The target is the basic phospholipase A2 homolog ecarpholin S from Echis carinatus.

Target sequence: SVVELGKMIIQETGKSPFPSYTSYGCFCGGGERGPPLDATDRCCLAHSCCYDTLPDCSPKTDRYKYKRENGEIICENSTSCKKRICECDKAVAVCLRKNLNTYNKKYTYYPNFWCKGDIEKC

Starting nanobody, numbered sequentially along the chain: ELQLVESGGGLVQAGGSLTVSCAASGRTFGITAMGWSRQAPGKERELVAGIRASGSTIYADSVKGRFTISRDNAKNTLYLQMNSLKPEDTAMYYCAAQQIFFRSPYSPILTDYWGQGTQVTVSG

The two are predicted to dock like this:
Amino acid sequence: SVVELGKMIIQETGKSPFPSYTSYGCFCGGGERGPPLDATDRCCLAHSCCYDTLPDCSPKTDRYKYKRENGEIICENSTSCKKRICECDKAVAVCLRKNLNTYNKKYTYYPNFWCKGDIEKC
Amino acid sequence: ELQLVESGGGLVQAGGSLTVSCAASGRTFGITAMGWSRQAPGKERELVAGIRASGSTIYADSVKGRFTISRDNAKNTLYLQMNSLKPEDTAMYYCAAQQIFFRSPYSPILTDYWGQGTQVTVSG
Repeated sequence: SVVELGKMIIQETGKSPFPSYTSYGCFCGGGERGPPLDATDRCCLAHSCCYDTLPDCSPKTDRYKYKRENGEIICENSTSCKKRICECDKAVAVCLRKNLNTYNKKYTYYPNFWCKGDIEKC
Repeated sequence: ELQLVESGGGLVQAGGSLTVSCAASGRTFGITAMGWSRQAPGKERELVAGIRASGSTIYADSVKGRFTISRDNAKNTLYLQMNSLKPEDTAMYYCAAQQIFFRSPYSPILTDYWGQGTQVTVSG
């Protein structure tokens, strides 16, 4: 759920999801129109695409369990949905950490209508 | 709720100038950004210009140097001054705004609002 995702993001990046990622660029916090503005925004596009592979799951609300071993996020064996959601969330948290060096505060609270072009495809 | 109404569109000759306006009314608190988008027949809507509450601006490359966006916060009115108009600028021009609203101190909602559009037609 958004609870576990938020905890992962804080733990990986040191940034609170609000305000750092809930409305960043064209894809962090929702949005369908690209192109992604930077590497951080590409992480969020990939996360949205990951959830799209799970049409019968409820990623925002379904709670799951995970643990850390030597700093690595380990998604526990649970239902297929919970495990898959956890892996999507792990992937974005790791991706956001890798791209902290190019994080740009000017893209926080980026209006969706400033995003050009078509609905971005996965 | 926030309402946006455009005005000032019309017919203008190539090389001419026109100003379009957008009046914001209703719940106008928390507008974080505004902008102008345009849609020509058979084309997708494209951003023309945007302005943040801070005053920082962006422009599409196709209009840079010719168009100027500005906002009068006291009147809640957005402007687009269009100079050196070309037939390619012919489109329906839409005003848009992003509004922030807090459900709780740590739970913002960001919503986009659109006007009905004003037609700009540039004849050669």

All structures and binding effects here are computed predictions, and none of the binders has been made or assayed.

## Design 1: position 58

The substitution I to K at position 58, in CDR2, leaves the ranking about level. I58 rests against target W114, whereas the lysine cannot be placed reliably, so its contacts are unknown. The starting nanobody remains the current lead.

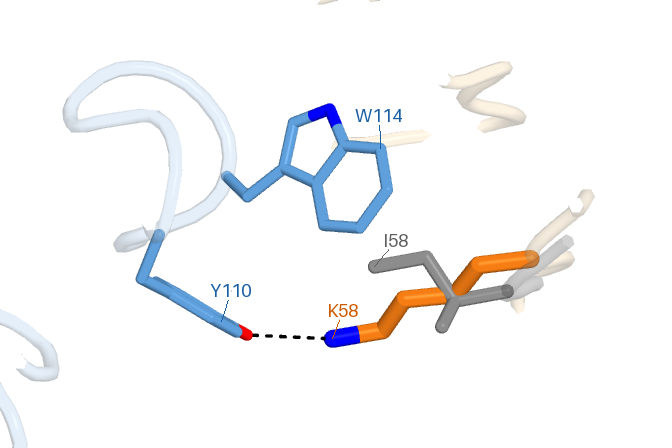
I to K at position 58 is shown with target Y110 and W114, with the old side chain gray, the new one orange and target residues blue. The close-ups each come from a single predicted structure, whose polar contacts are dashed; the description keeps to bonds found in a majority of the models.

## Design 2: position 106

With Y to L at position 106, in CDR3, predicted binding is essentially unchanged, and the substitution is not kept. Both side chains only graze target F18, which may explain the tolerance. Elsewhere, the backbone of binder M34 gains a hydrogen bond to target W114, while binder D112 loses its bond to the backbone of target F113.

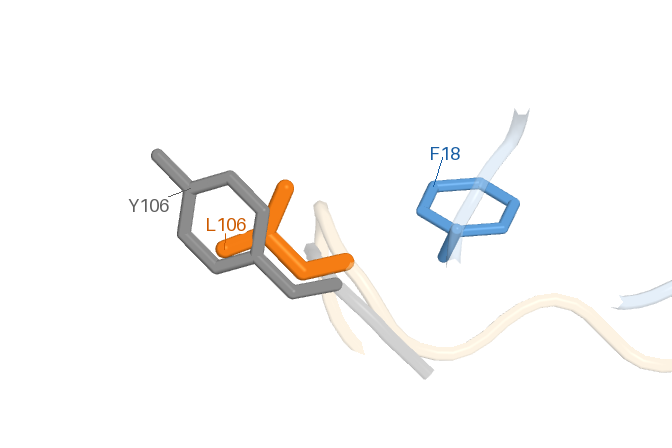
Y to L at position 106 is shown with target F18.

## Design 3: positions 58, 98 and 112

Combining I to L at position 58 with two CDR3 substitutions, Q to L at position 98 and D to Q at position 112, gives a similar rank, and the current lead stands. The new residues preserve the respective contacts with target W114, P111 and F113. Glutamine also keeps the hydrogen bond to the F113 backbone, which suggests that this bond needs no negative charge.

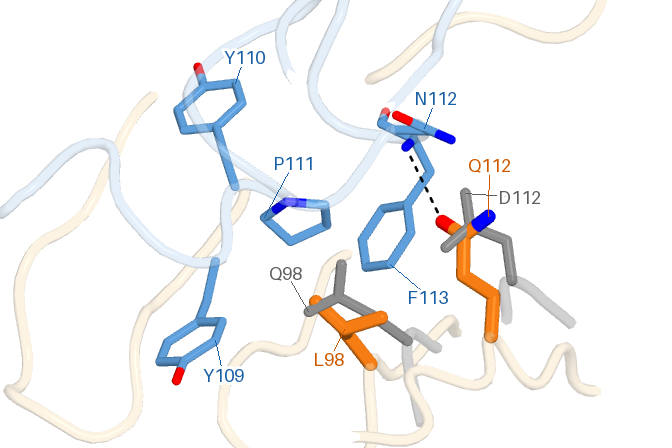
Q to L at position 98 and D to Q at position 112 appear with target Y109 through F113.

## Design 4: position 52

In CDR2, R to Y at position 52 is expected neither to help nor to hurt, and is set aside. Arginine hydrogen-bonds to the backbone of target K106 and Y109 and lies against target W114. Tyrosine retains the K106 bond and the W114 contact, and its added packing against K106 may help offset the lost bond to Y109.

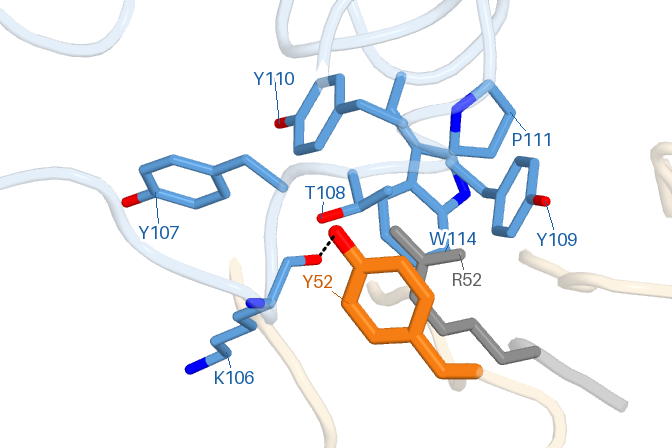
R to Y at position 52 is shown with target K106 through P111 and W114.

## Design 5: position 96

A to S at position 96, in CDR3, ranks alongside the current lead without replacing it. Serine, nearly as small as alanine, still fits against target F113. Binder E44 and E46 gain salt bridges to target R33 and K116, respectively, but hydrogen bonds to the backbone of target Y109 and F113 disappear, so gains and losses may cancel.

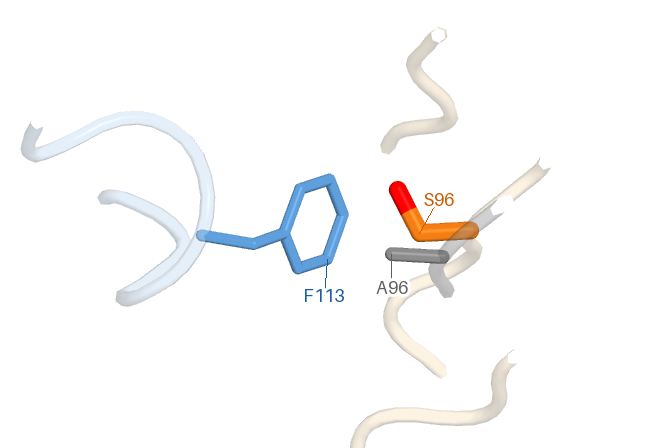
A to S at position 96 is shown with target F113.

## Design 6: positions 33, 96 and 112

Together, A to M at position 33 in CDR1, A to Q at position 96 and D to E at position 112 make a poorer predicted binder, which is discarded. In the current lead, A33 sits against target P111 and W114, while A96 and D112 meet target F113. All three replacements are longer and may crowd these rings, but their placement is uncertain and none can be blamed individually.

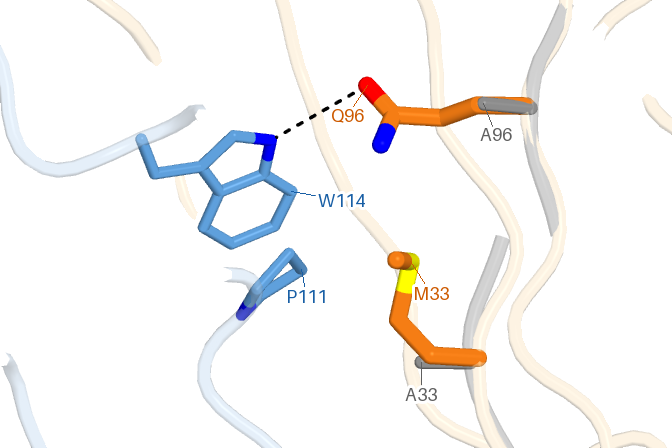
A to M at position 33 and A to Q at position 96 appear with target P111 and W114, with the old binder overlaid on the new pose.

## Design 7: positions 96, 98 and 108

A CDR3 carrying A to V at position 96, Q to F at position 98 and P to Y at position 108 ranks worse and is dropped. The original residues touch target F113, P111 and F18, respectively. Excess bulk is a plausible cause, although the model settles on no dependable arrangement for the new side chains.

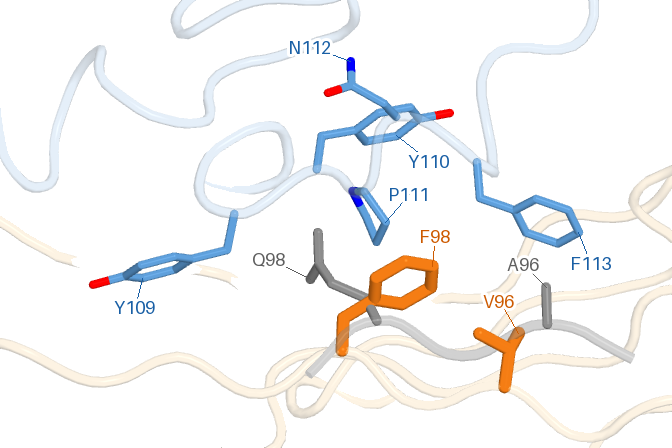
Q to F at position 98 and A to V at position 96 appear with target Y109 through F113.

## Design 8: position 112

D to F at position 112 yields a comparable predicted binder and is not adopted. Aspartate touches target F113 and hydrogen-bonds to its backbone. The phenylalanine's position is unresolved, but its side chain cannot form such a bond, so the bond appears dispensable.

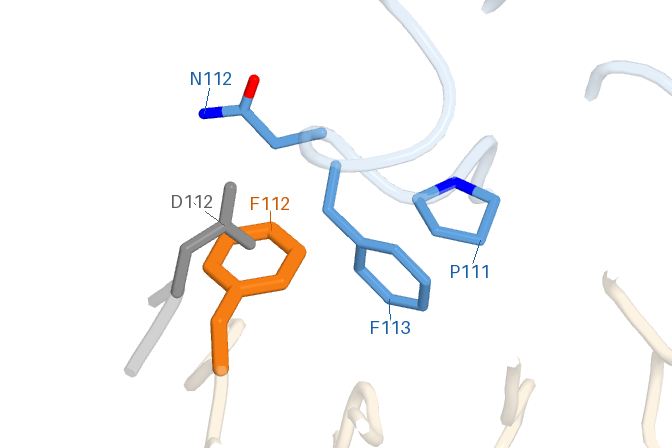
D to F at position 112 is shown with target P111, N112 and F113.

## Design 9: position 50

G to H at position 50, in CDR2, is expected to hurt, so glycine stays. G50 makes only glancing contact with target W114. The histidine has no well-defined placement, but one possibility is that its ring takes up room the target needs.

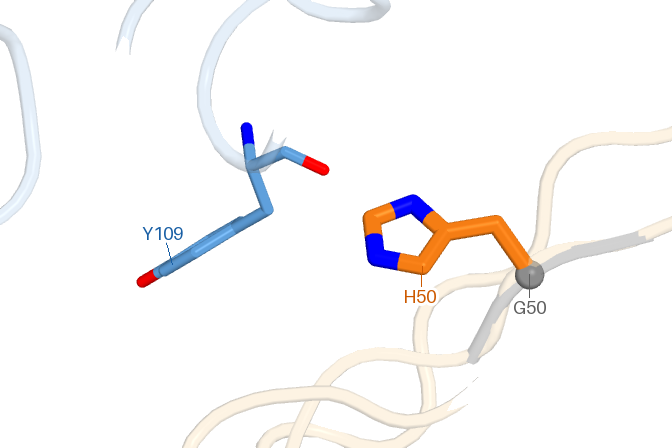
G to H at position 50 is shown with target Y109, with the old binder overlaid on the new pose.

## Design 10: position 108

On its own, P to N at position 108 ranks worse and is rejected. Proline lies against target F18 and restricts the CDR3 backbone. The polar, more flexible asparagine may sacrifice either role, though its contacts cannot be read with confidence.

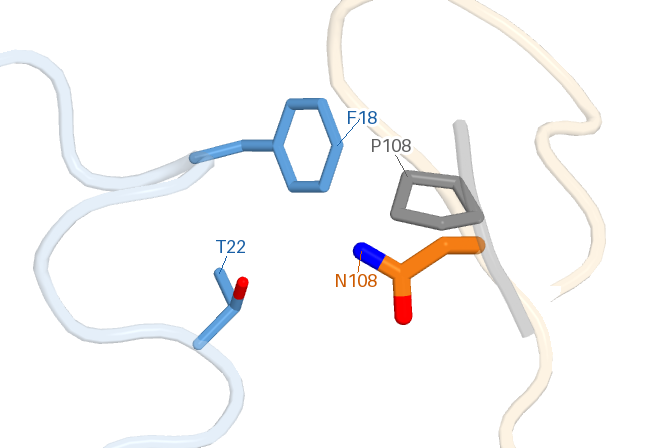
P to N at position 108 is shown with target F18 and T22.

## Design 11: position 50

G to D at position 50 produces a poorer predicted binder, and the current lead is retained. Like histidine, aspartate is not reliably positioned. That two such different residues both rank below glycine suggests there is little space for a side chain beside target W114.

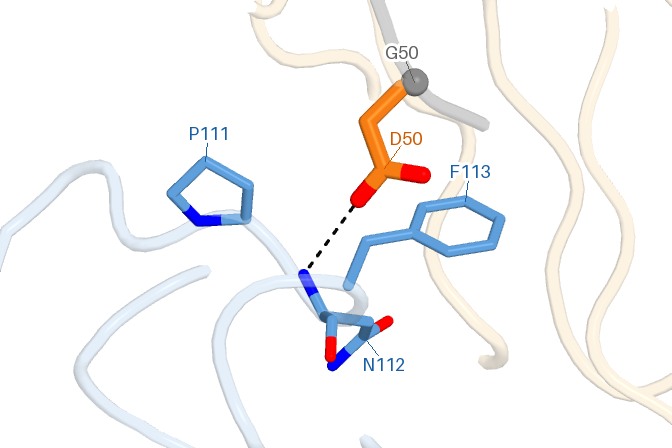
G to D at position 50 is shown with target P111, N112 and F113, with the old binder overlaid on the new pose.

## Design 12: positions 97, 100 and 112

The ranking hardly moves with A to W at position 97, I to H at position 100 and D to Q at position 112, all in CDR3, and none is carried forward. Beforehand, A97 brushes target F113, I100 leans on target Y109 and D112 bonds to the F113 backbone. The new geometry is too uncertain to explain why a residue as large as tryptophan is tolerated.

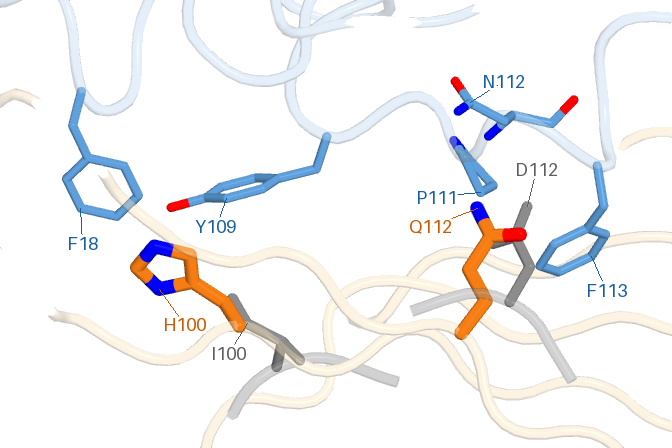
D to Q at position 112 and I to H at position 100 appear with target F18, Y109 and P111 through F113.

## Design 13: positions 52, 58 and 100

R to M at position 52, I to L at position 58 and I to V at position 100 are jointly predicted to be neutral, leaving the current lead in place. The latter two are conservative, but methionine cannot reproduce arginine's hydrogen bonds to the target backbone. With none of the three placed securely, the contacts do not explain the tie.

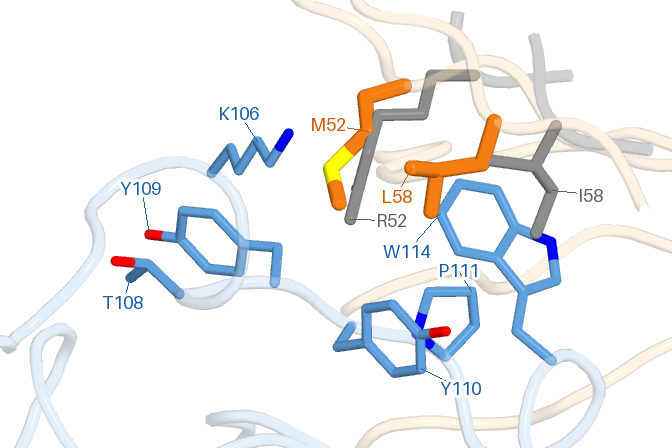
R to M at position 52 and I to L at position 58 appear with target K106, T108 through P111 and W114.

## Design 14: positions 103, 106 and 111

The design with R to V at position 103, Y to E at position 106 and T to I at position 111 ranks about equally and is not pursued. Of these CDR3 residues, only Y106 reaches the target consistently, skimming its F18, and no replacement makes a lasting contact. The positions seem peripheral to the interface.

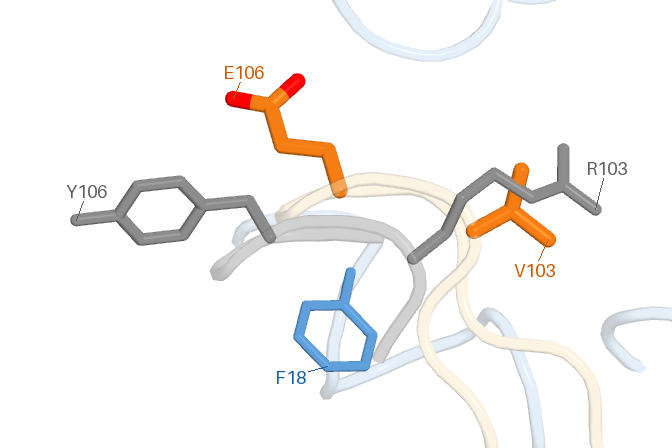
Y to E at position 106 and R to V at position 103 appear with target F18.

## Design 15: position 52

R to K at position 52 gives a better predicted binder, which becomes the current lead. Lysine keeps the contact with target W114 and the bond to the target K106 backbone, but bonds to the backbone of target T108 instead of Y109. Binder T32 also gains contact with target Y109, and binder I100 with target F18. Charge alone is an unlikely explanation, since tyrosine matches arginine in rank. Lysine's compact ammonium group may simply fit these backbone carbonyls better.

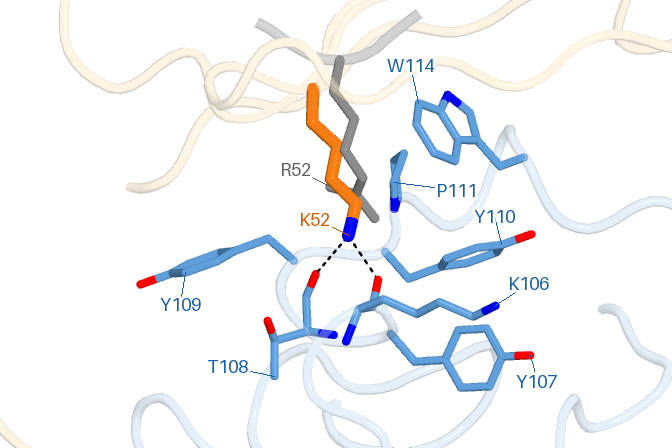
R to K at position 52 is shown with target K106 through P111 and W114.

## Design 16: position 33

Added to K52, A to S at position 33 is expected to help and joins the current lead. Serine preserves the packing against target P111 and W114 and adds a hydrogen bond to the backbone of target Y109, while binder Q98 gains one to target S23. The hydroxyl probably suits this site because it supplies a polar partner with little extra volume, unlike the methionine in design 6.

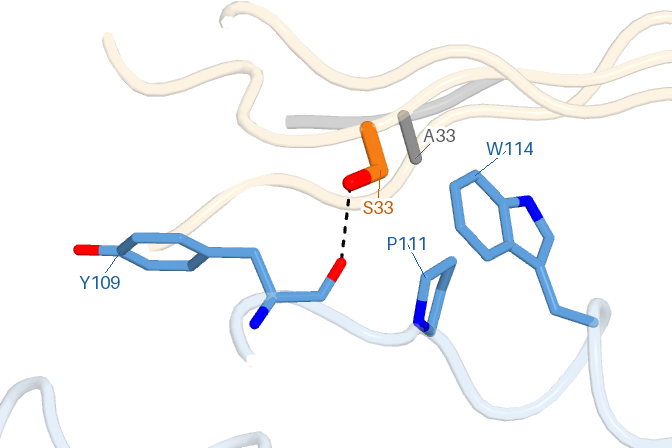
A to S at position 33 is shown with target Y109, P111 and W114.

## Design 17: positions 56, 100 and 105

With S to Y at position 56 in CDR2, plus I to V at position 100 and P to L at position 105 in CDR3, the design ranks better, and all three are kept. S56 has no persistent partner, whereas Y56 lies against target K106, whose long aliphatic stem can suit an aromatic ring. V100 maintains the contact with target F18, and neither residue at position 105 engages the target steadily. The tyrosine is a plausible contributor, but no variant isolates it.

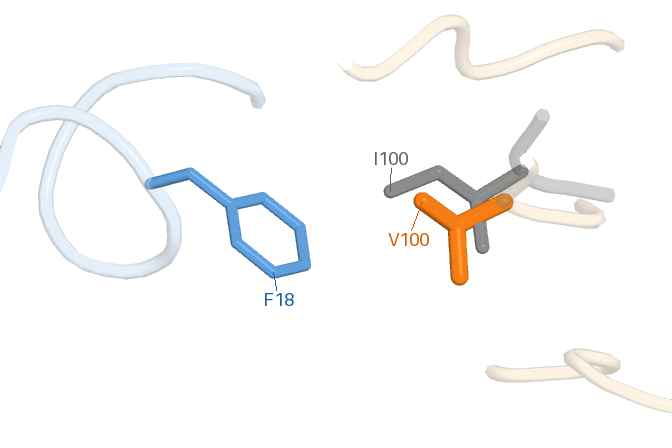
I to V at position 100 is shown with target F18.

## What the predictions favor

Design 17 is the best overall, carrying S33, K52, Y56, V100 and L105. It is a far better predicted binder than the starting nanobody, although its interface is modelled with only moderate confidence.

Final sequence: ELQLVESGGGLVQAGGSLTVSCAASGRTFGITSMGWSRQAPGKERELVAGIKASGYTIYADSVKGRFTISRDNAKNTLYLQMNSLKPEDTAMYYCAAQQVFFRSLYSPILTDYWGQGTQVTVSG

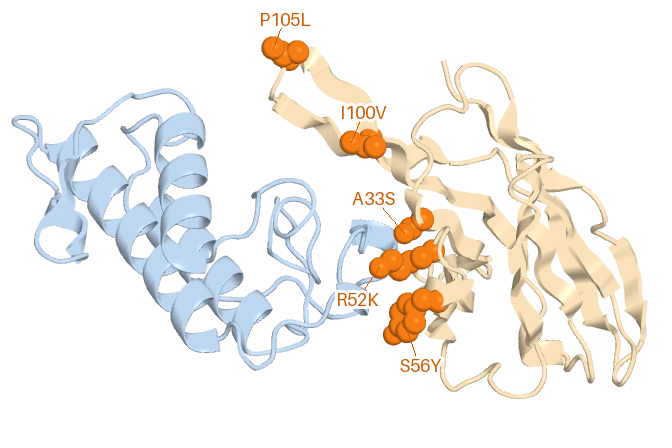
The final complex is shown with the target pale blue, the binder pale orange and side chains that differ from the start as orange spheres.

The predictions favor a binder that covers the target's exposed rings and hydrogen-bonds to the nearby backbone. Binder S33, L47, K52 and I58 surround target W114, while A96, D112 and the binder's own framework W114 meet target F113. Binder V100, F102 and P108 cover target F18, binder T32 and L110 touch target Y109, and binder Q98 links target P111 and S23.

The best-supported preferences are lysine at position 52, which in the final model bonds to the backbone of target K105, K106 and T108, and a small hydroxyl-bearing residue at position 33. Tyrosine at position 56 is favored only as part of a combination. Positions 58, 106 and 112 tolerate varied side chains, and position 96 accepts alanine or serine.

The predictions also favor keeping glycine at position 50 and proline at position 108. They argue against enlarging several residues that lie directly against the target's rings, as in the combinations involving positions 33, 96 and 98.